A helical minibinder against a bacterial Rrf2 family regulator

The starting design is a 66-residue minibinder that lays two helices against its target, a bacterial transcriptional regulator of the Rrf2 family.

Target sequence: MNTSSKFVVATHVMVAMAAFKLASGKYRVFKSDFISSSVNTNPVVIRRILGLLRKAGLVVSQTGPEGGSKLAKNPDKITLLEIHDAVEDSCLFHLHYRDPNQECPIGHNIQDALSGVFADAESAIKNVLSKKTLADIARDIMDRSGISKKLAEGFSLEQLRQEFVFQSGKLIEKSLVA

Starting binder sequence: SDEENERTFEALSRLLEELYALRKEFRRAGERSEEIKAMIEDVQLQIMVVIYKGMKRNEDRGDDDQ

This is the structural model for those sequences.
Amino acid sequence: MNTSSKFVVATHVMVAMAAFKLASGKYRVFKSDFISSSVNTNPVVIRRILGLLRKAGLVVSQTGPEGGSKLAKNPDKITLLEIHDAVEDSCLFHLHYRDPNQECPIGHNIQDALSGVFADAESAIKNVLSKKTLADIARDIMDRSGISKKLAEGFSLEQLRQEFVFQSGKLIEKSLVA
Amino acid sequence: SDEENERTFEALSRLLEELYALRKEFRRAGERSEEIKAMIEDVQLQIMVVIYKGMKRNEDRGDDDQ
Repeated sequence: MNTSSKFVVATHVMVAMAAFKLASGKYRVFKSDFISSSVNTNPVVIRRILGLLRKAGLVVSQTGPEGGSKLAKNPDKITLLEIHDAVEDSCLFHLHYRDPNQECPIGHNIQDALSGVFADAESAIKNVLSKKTLADIARDIMDRSGISKKLAEGFSLEQLRQEFVFQSGKLIEKSLVA
Repeated sequence: SDEENERTFEALSRLLEELYALRKEFRRAGERSEEIKAMIEDVQLQIMVVIYKGMKRNEDRGDDDQ
């Protein structure tokens, strides 16, 4: 695949903006260059995704030299389904992209035979995405980093900085980084 | 406090922006710096700790910022 899913990139962008809200209770304007550097994705792609998210009412834009983007609402109120629908316009499953051979009994009937199965599968996927919020994903990412575990074990920030490096979003003991 | 977290987050974010800009300059010149990479990773660690502490405080209070 020569591109990441727009949904995954959009979710990453939304998590980067949500982190401040979850930590402080306040909304912060983020410059698109900061977002693109933080997400490590081409700035053109980031601006396109922010445009789609804005059209869907998930972010708001602010103009001027202090301008950028901020979340439009609380991360606890933003579902993964909303993010998916903002940036993915097509069906999750595609039937034949050309009409099958109408003179073949299998080709004539295959789309009808599969359409119910695809509808059920799509409904199941949408049901799962509607039950997960942006805040849920942000908490899961924090847990996977290892930081919450070490802090709960009693490490201070200074001990973390002295004993670990933070590589690829995870704490790694300095003794293991050769 | 929320105010300390906000000030710390803002300071770390500004530093990270400067480090990203410096890394971008090195990349345009075809160069890498392990020192810049290490500085970015250290600032990212500090930001994540600030985020965790803020999230934990809000969970303990039962989040009424709706």

The binder's first helix lies along target F20, K26, R28 and F34. Its second crosses a largely nonpolar surface that includes target L22, M142, I147, L151 and F166, with salt bridges to target R139 and R161. All structures and binding outcomes here come from computer prediction, not from measurement. Each round makes replacements in the parent, the best design so far, and is judged against it.

The first round changes E to N at position 17 and N to R at position 58. Binder E17 rests on target F34, and binder N58 hydrogen-bonds to the backbone of target L22. With this pair, the binder is predicted to bind more avidly, and both replacements are kept. The old contacts survive, and the arginine also lies along target A23, S24 and G25. Its longer reach may explain the gain, although neither replacement is tested alone.

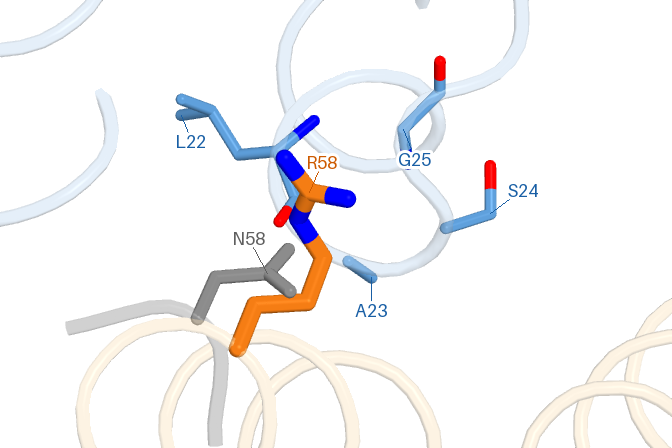
N to R at position 58 beside target L22, A23, S24 and G25, with the old side chain gray, the new one orange and target residues blue. Throughout, dashed lines are the polar contacts of just the one model drawn; only those that persist from model to model count as bonds in the text.

The second round changes L to V at position 45, Q to M at 46 and R to Y at 58. In the parent, the leucine touches target I147, L160, R161, F166 and L171, the glutamine target L157 and R161, and the arginine target L22 through G25. Binding-wise, the variant is modelled as severely impaired, and the parent stays. Methionine keeps the glutamine's partners, but valine reaches only target L160 and F166. Tyrosine touches target L22 and bonds to N74, giving up the backbone hydrogen bond. Either loss could be responsible.

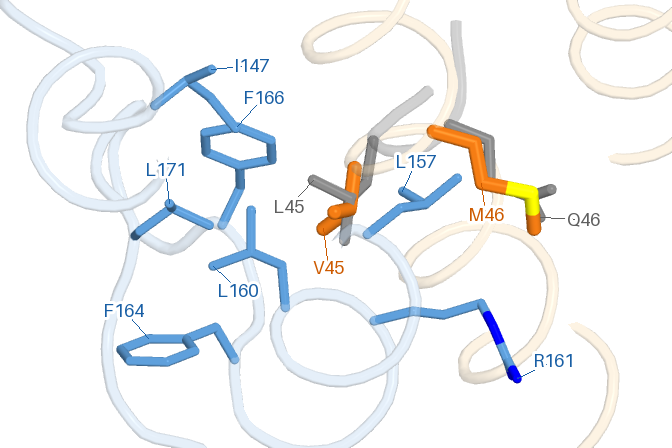
L to V at position 45 and Q to M at 46, among target I147, L157, L160, R161, F166 and L171.

The third round changes E to A at position 6, S to I at 13 and Y to F at 20. The glutamate meets target F20 and S24 and pairs with K26, the serine grazes target R28 and F34, and the tyrosine lies on target S37 and S38. The predicted effect on binding is favorable, and all three pass into the parent. Alanine retains only target F20, isoleucine settles on target F34, and phenylalanine stays against target S37. A more nonpolar face may suit the target's aromatic rings, but the credit cannot be divided.

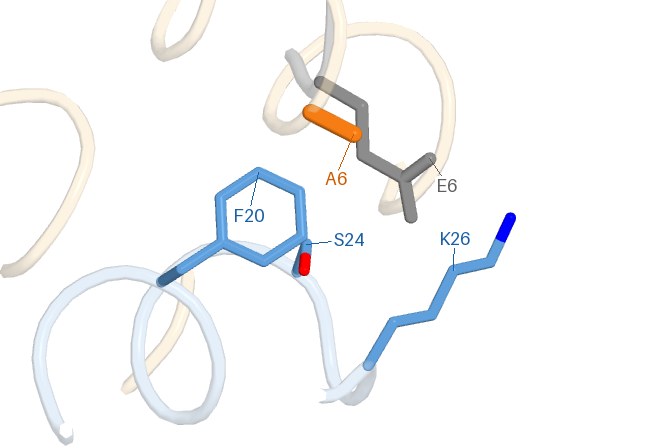
E to A at position 6, near target F20, S24 and K26.

The fourth round changes Q to T at position 46, where the glutamine lies against target L157 and R161. Under this replacement, computed affinity moves downward, so it is dropped. Threonine hydrogen-bonds to target R161 but leaves L157. The short, branched side chain probably covers this surface less well, and it is also less suited to a helix.

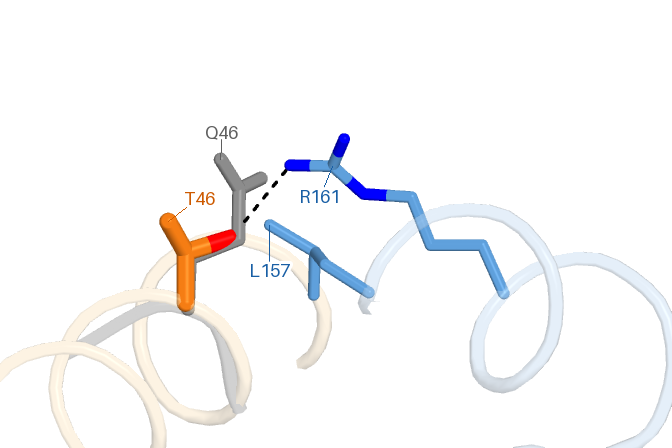
Q to T at position 46, with target L157 and R161.

The fifth round changes E to R at position 10 and I to S at 13. The glutamate touches target F20 and forms a salt bridge with R28, while the isoleucine contacts target F34. The model suggests that the binder may well bind much as before, and the parent stands. Arginine keeps only target F20, and serine hydrogen-bonds to target R28. Either the lost contacts matter little or the new bond offsets them.

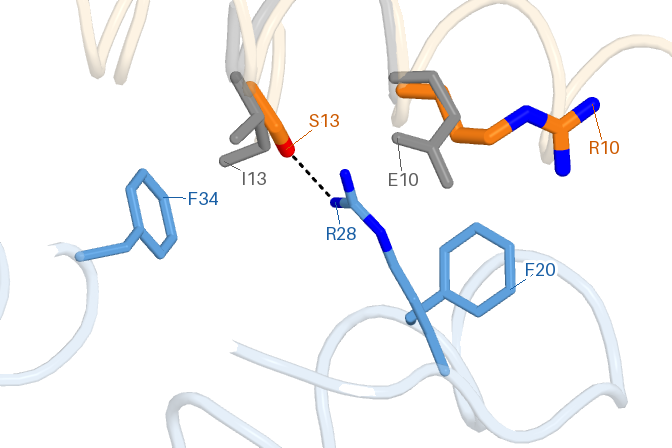
E to R at position 10 and I to S at 13, near target F20, R28 and F34.

The sixth round changes I to Y at position 13, which rests on target F34, and G to L at 54, which only brushes target L22 and A23. Predicted binding is greatly impaired, and neither is kept. Tyrosine lies on target F20 instead, leucine meets target A23, and contacts shift along the first helix. Added bulk at either site plausibly disturbs the fit.

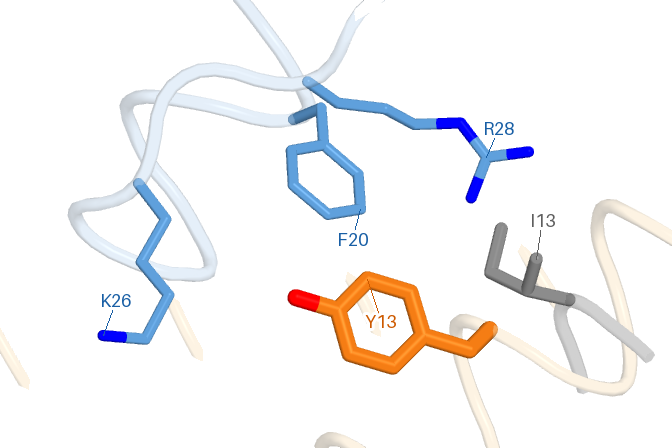
I to Y at position 13 near target F20, K26 and R28, with the old binder overlaid on the new pose.

The seventh round changes Y to K at position 52, whose ring sits against target M142, S148 and L151. In the prediction this is strongly unfavorable, and the tyrosine stays. Lysine finds no stable partner, and the binder adopts a different pose. The ring appears to be an anchor on a mostly nonpolar patch that has little to offer a charge.

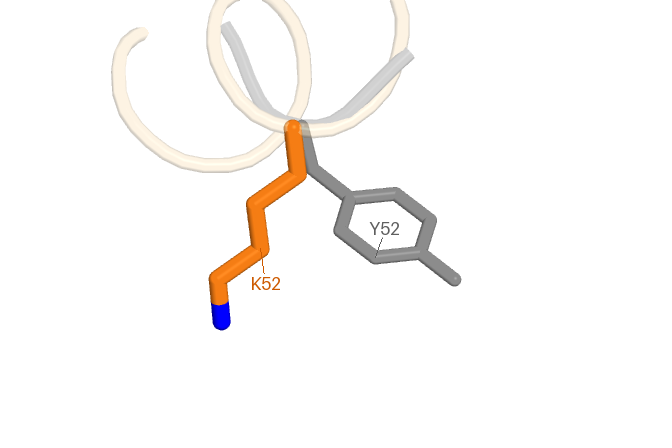
Y to K at position 52, with the old binder overlaid on the new pose and no target residue near enough to draw.

The eighth round changes I to V at position 51, in contact with target A19 and M142. Expected affinity moves upward, and this variant becomes the parent. Valine keeps both partners and adds target L22, while binder E41 gains a hydrogen bond to the backbone of target S168. Removing one carbon probably lets the helix seat more comfortably in a tight space.

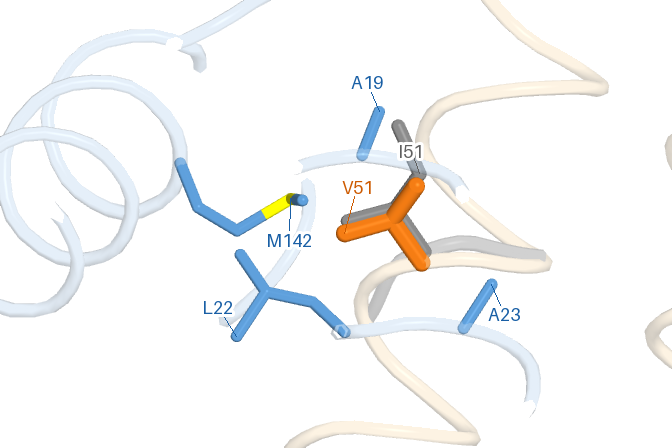
I to V at position 51, among target A19, L22, A23 and M142.

The ninth round changes D to Y at position 2 and F to H at 20. The aspartate touches target S24, and the phenylalanine now spans target F34, S37 and S38. With these replacements, the binder is expected to bind less avidly, and both are discarded. Tyrosine spreads over target A23 through G25, but histidine hardly reaches target S37, and binder R23 and R27 lose their hydrogen bonds to target S37 and N40. The smaller, more polar ring at position 20 is the likelier cause.

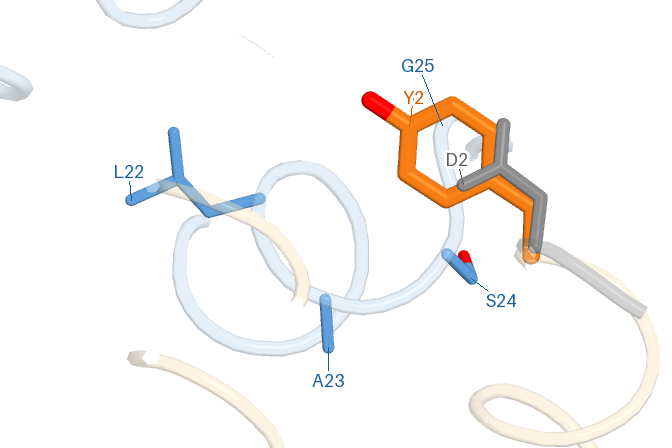
D to Y at position 2, beside target L22, A23, S24 and G25.

The tenth round changes E to L at position 41, which touches target F166 and Q167 and bonds to the backbone of S168. Binding is predicted to be essentially unchanged, and the parent is retained. Leucine makes only glancing contact with target F166, so the glutamate's interactions seem dispensable, perhaps because water competes for such polar bonds.

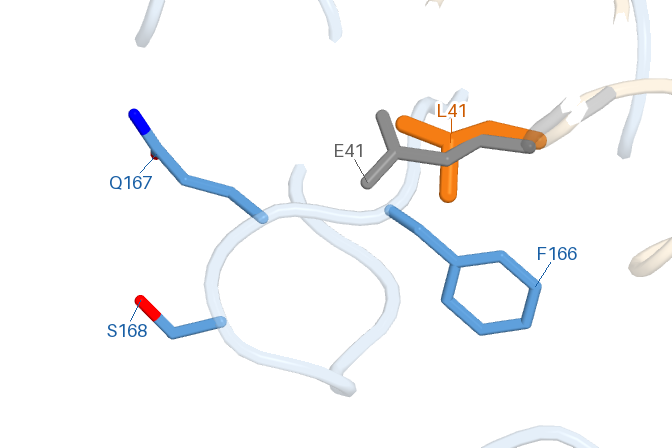
E to L at position 41, near target F166, Q167 and S168.

The eleventh round changes A to H at position 6, N to I at 17 and Y to V at 52. The alanine touches target F20, the asparagine target F34, and the tyrosine target M142, S148 and L151. The modelled effect is unfavorable, and the set is rejected. Histidine adds target K26 and isoleucine stays on target F34. Valine holds target S148 and L151 but trades M142 for I147. It may be an incomplete substitute for the ring, though the other replacements could contribute.

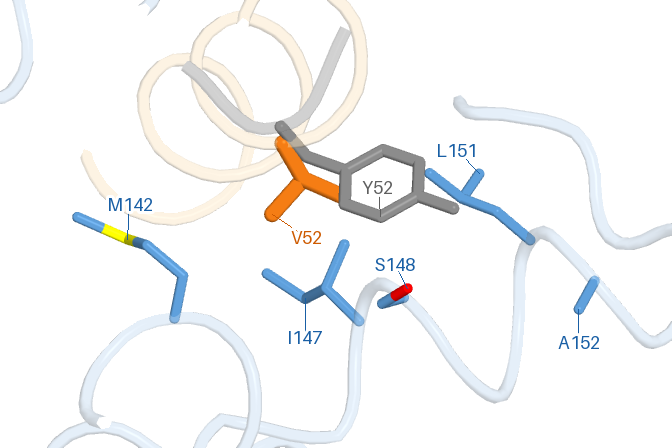
Y to V at position 52, among target M142, I147, S148, L151 and A152.

The twelfth round changes V to I at position 51 and R to I at 58. The valine contacts target A19, L22 and M142, and the arginine bonds to the backbone of target L22 and A23. Under this pair, predicted affinity falls, and the parent remains. Position 51 loses target L22, while position 58 touches it without hydrogen bonding. The first change undoes an earlier gain, so the cost of the second is uncertain.

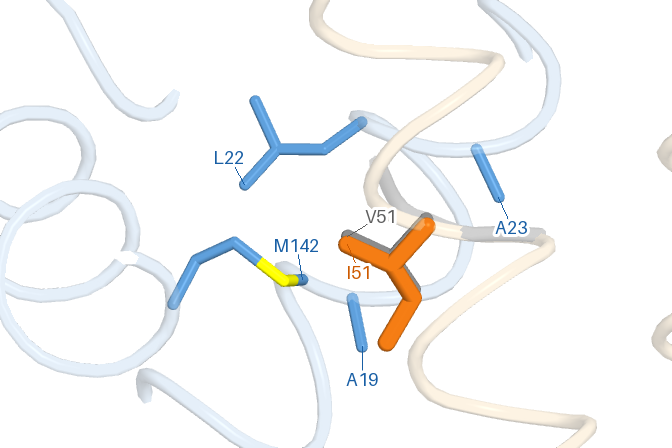
V to I at position 51, with target A19, L22, A23 and M142.

The thirteenth round changes A to Q at position 6, on target F20, and V to I at 51, on target A19, L22 and M142. The binder may well bind less avidly, according to the model, and neither is adopted. Glutamine adds target S24 and a hydrogen bond to K26, yet isoleucine again misses target L22. This fits a preference for the smaller residue at position 51.

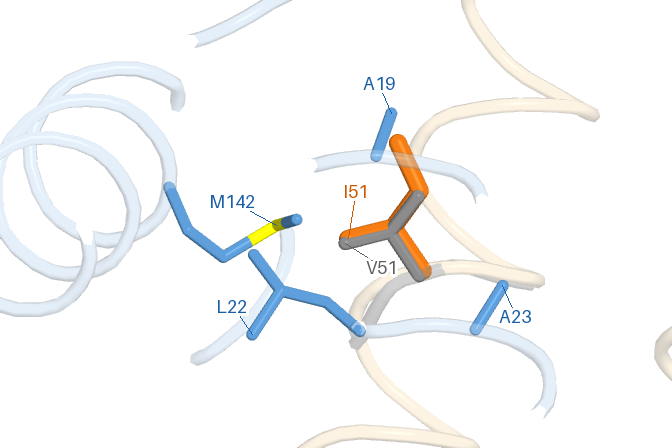
V to I at position 51, surrounded by target A19, L22, A23 and M142.

The fourteenth round changes F to M at position 20 and L to V at 45. The phenylalanine covers target F34, S37 and S38, and the leucine target I147, F166 and L171. Computed binding is sharply impaired, and the parent is kept. Methionine retains only target S37, and valine only target F166. Both variants with valine at 45 fare badly, suggesting that leucine's length matters, although that replacement never appears alone.

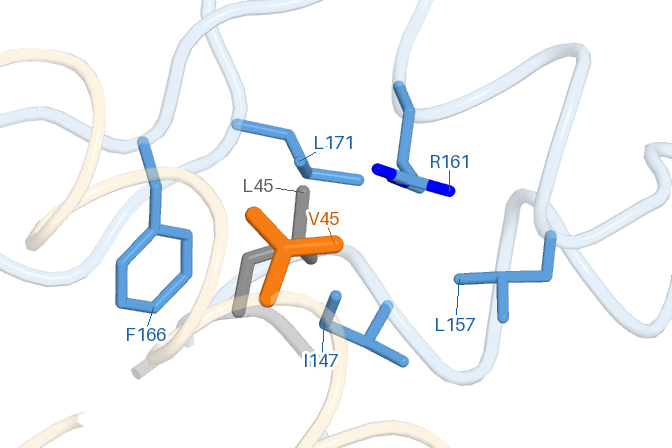
L to V at position 45, near target I147, L157, R161, F166 and L171.

The fifteenth round changes M to K at position 55, which packs against target L22 and R139. The forecast for binding is highly unfavorable, so methionine stays. Lysine loses both packing contacts, leaving only a hydrogen bond between its backbone and that of target L22. Its positive charge is probably unwelcome beside the target's arginine and leucine.

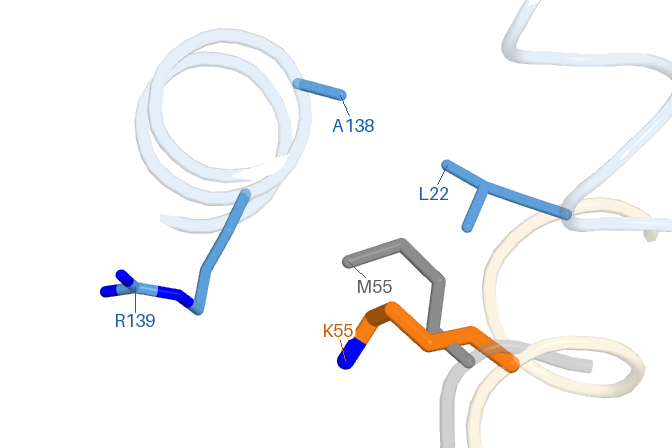
M to K at position 55, beside target L22, A138 and R139.

The sixteenth round changes I to V at position 13, next to target F34. Modelled affinity hardly moves, and the isoleucine remains. Valine reaches the same ring, so the extra carbon seems to contribute little.

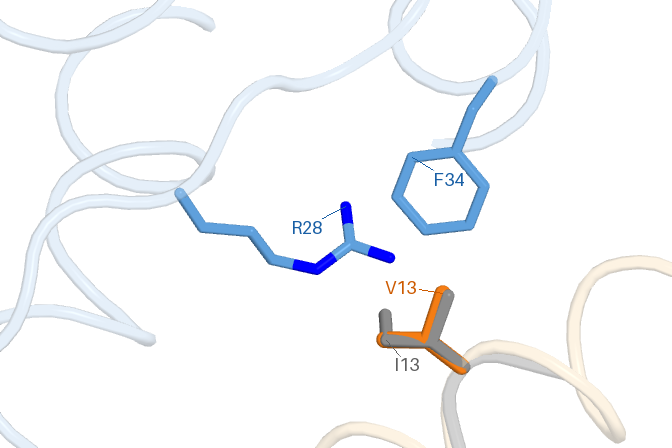
I to V at position 13, with target R28 and F34.

The seventeenth round changes D to L at position 42, which forms a salt bridge with target R161. With leucine, the binder is predicted to bind about as before, and the parent stands. Leucine lies against the same arginine, so nonpolar contact may make up for the lost charge pair.

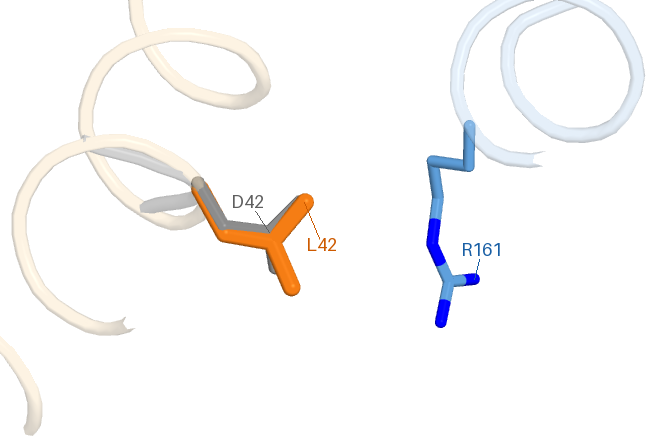
D to L at position 42, against target R161.

The best design is the parent from the eighth round, confidently modelled and predicted to bind far better than the start. It carries A6, I13, N17, F20, V51 and R58.

Final binder sequence: SDEENARTFEALIRLLNELFALRKEFRRAGERSEEIKAMIEDVQLQIMVVVYKGMKRREDRGDDDQ

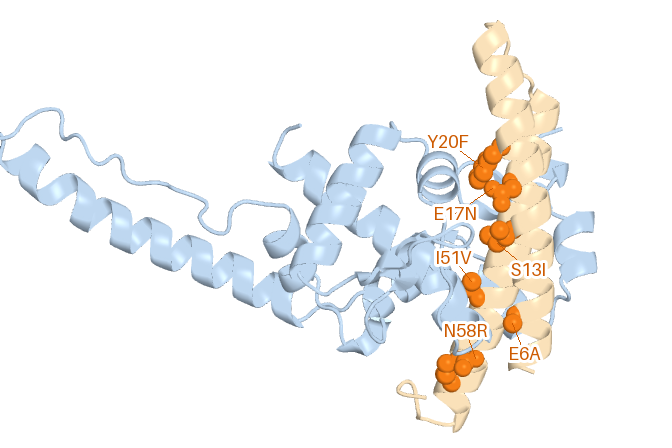
The final complex, with the target pale blue, the binder pale orange and side chains that differ from the start as orange spheres.

For this target, the predictions favor a closely fitted, mostly nonpolar second helix. The clearest preferences in the binder are tyrosine at 52 against target M142 and L151, methionine at 55 against target L22 and R139, valine over isoleucine at 51, and glutamine over threonine at 46. Combined replacements lend less certain support to leucine at 45, phenylalanine at 20, and arginine at 58 bonding to the target backbone. Binder M48 and V49 also sit in the nonpolar contact but are never varied.

The predictions tolerate leucine in place of the acids at binder positions 41 and 42, and valine at 13. They argue against lysine at 52 or 55 and, more tentatively, against shortening 45 or adding bulk at 13 and 54 together. Overall, they favor side chains sized to the target's nonpolar surfaces over extra polar bonds.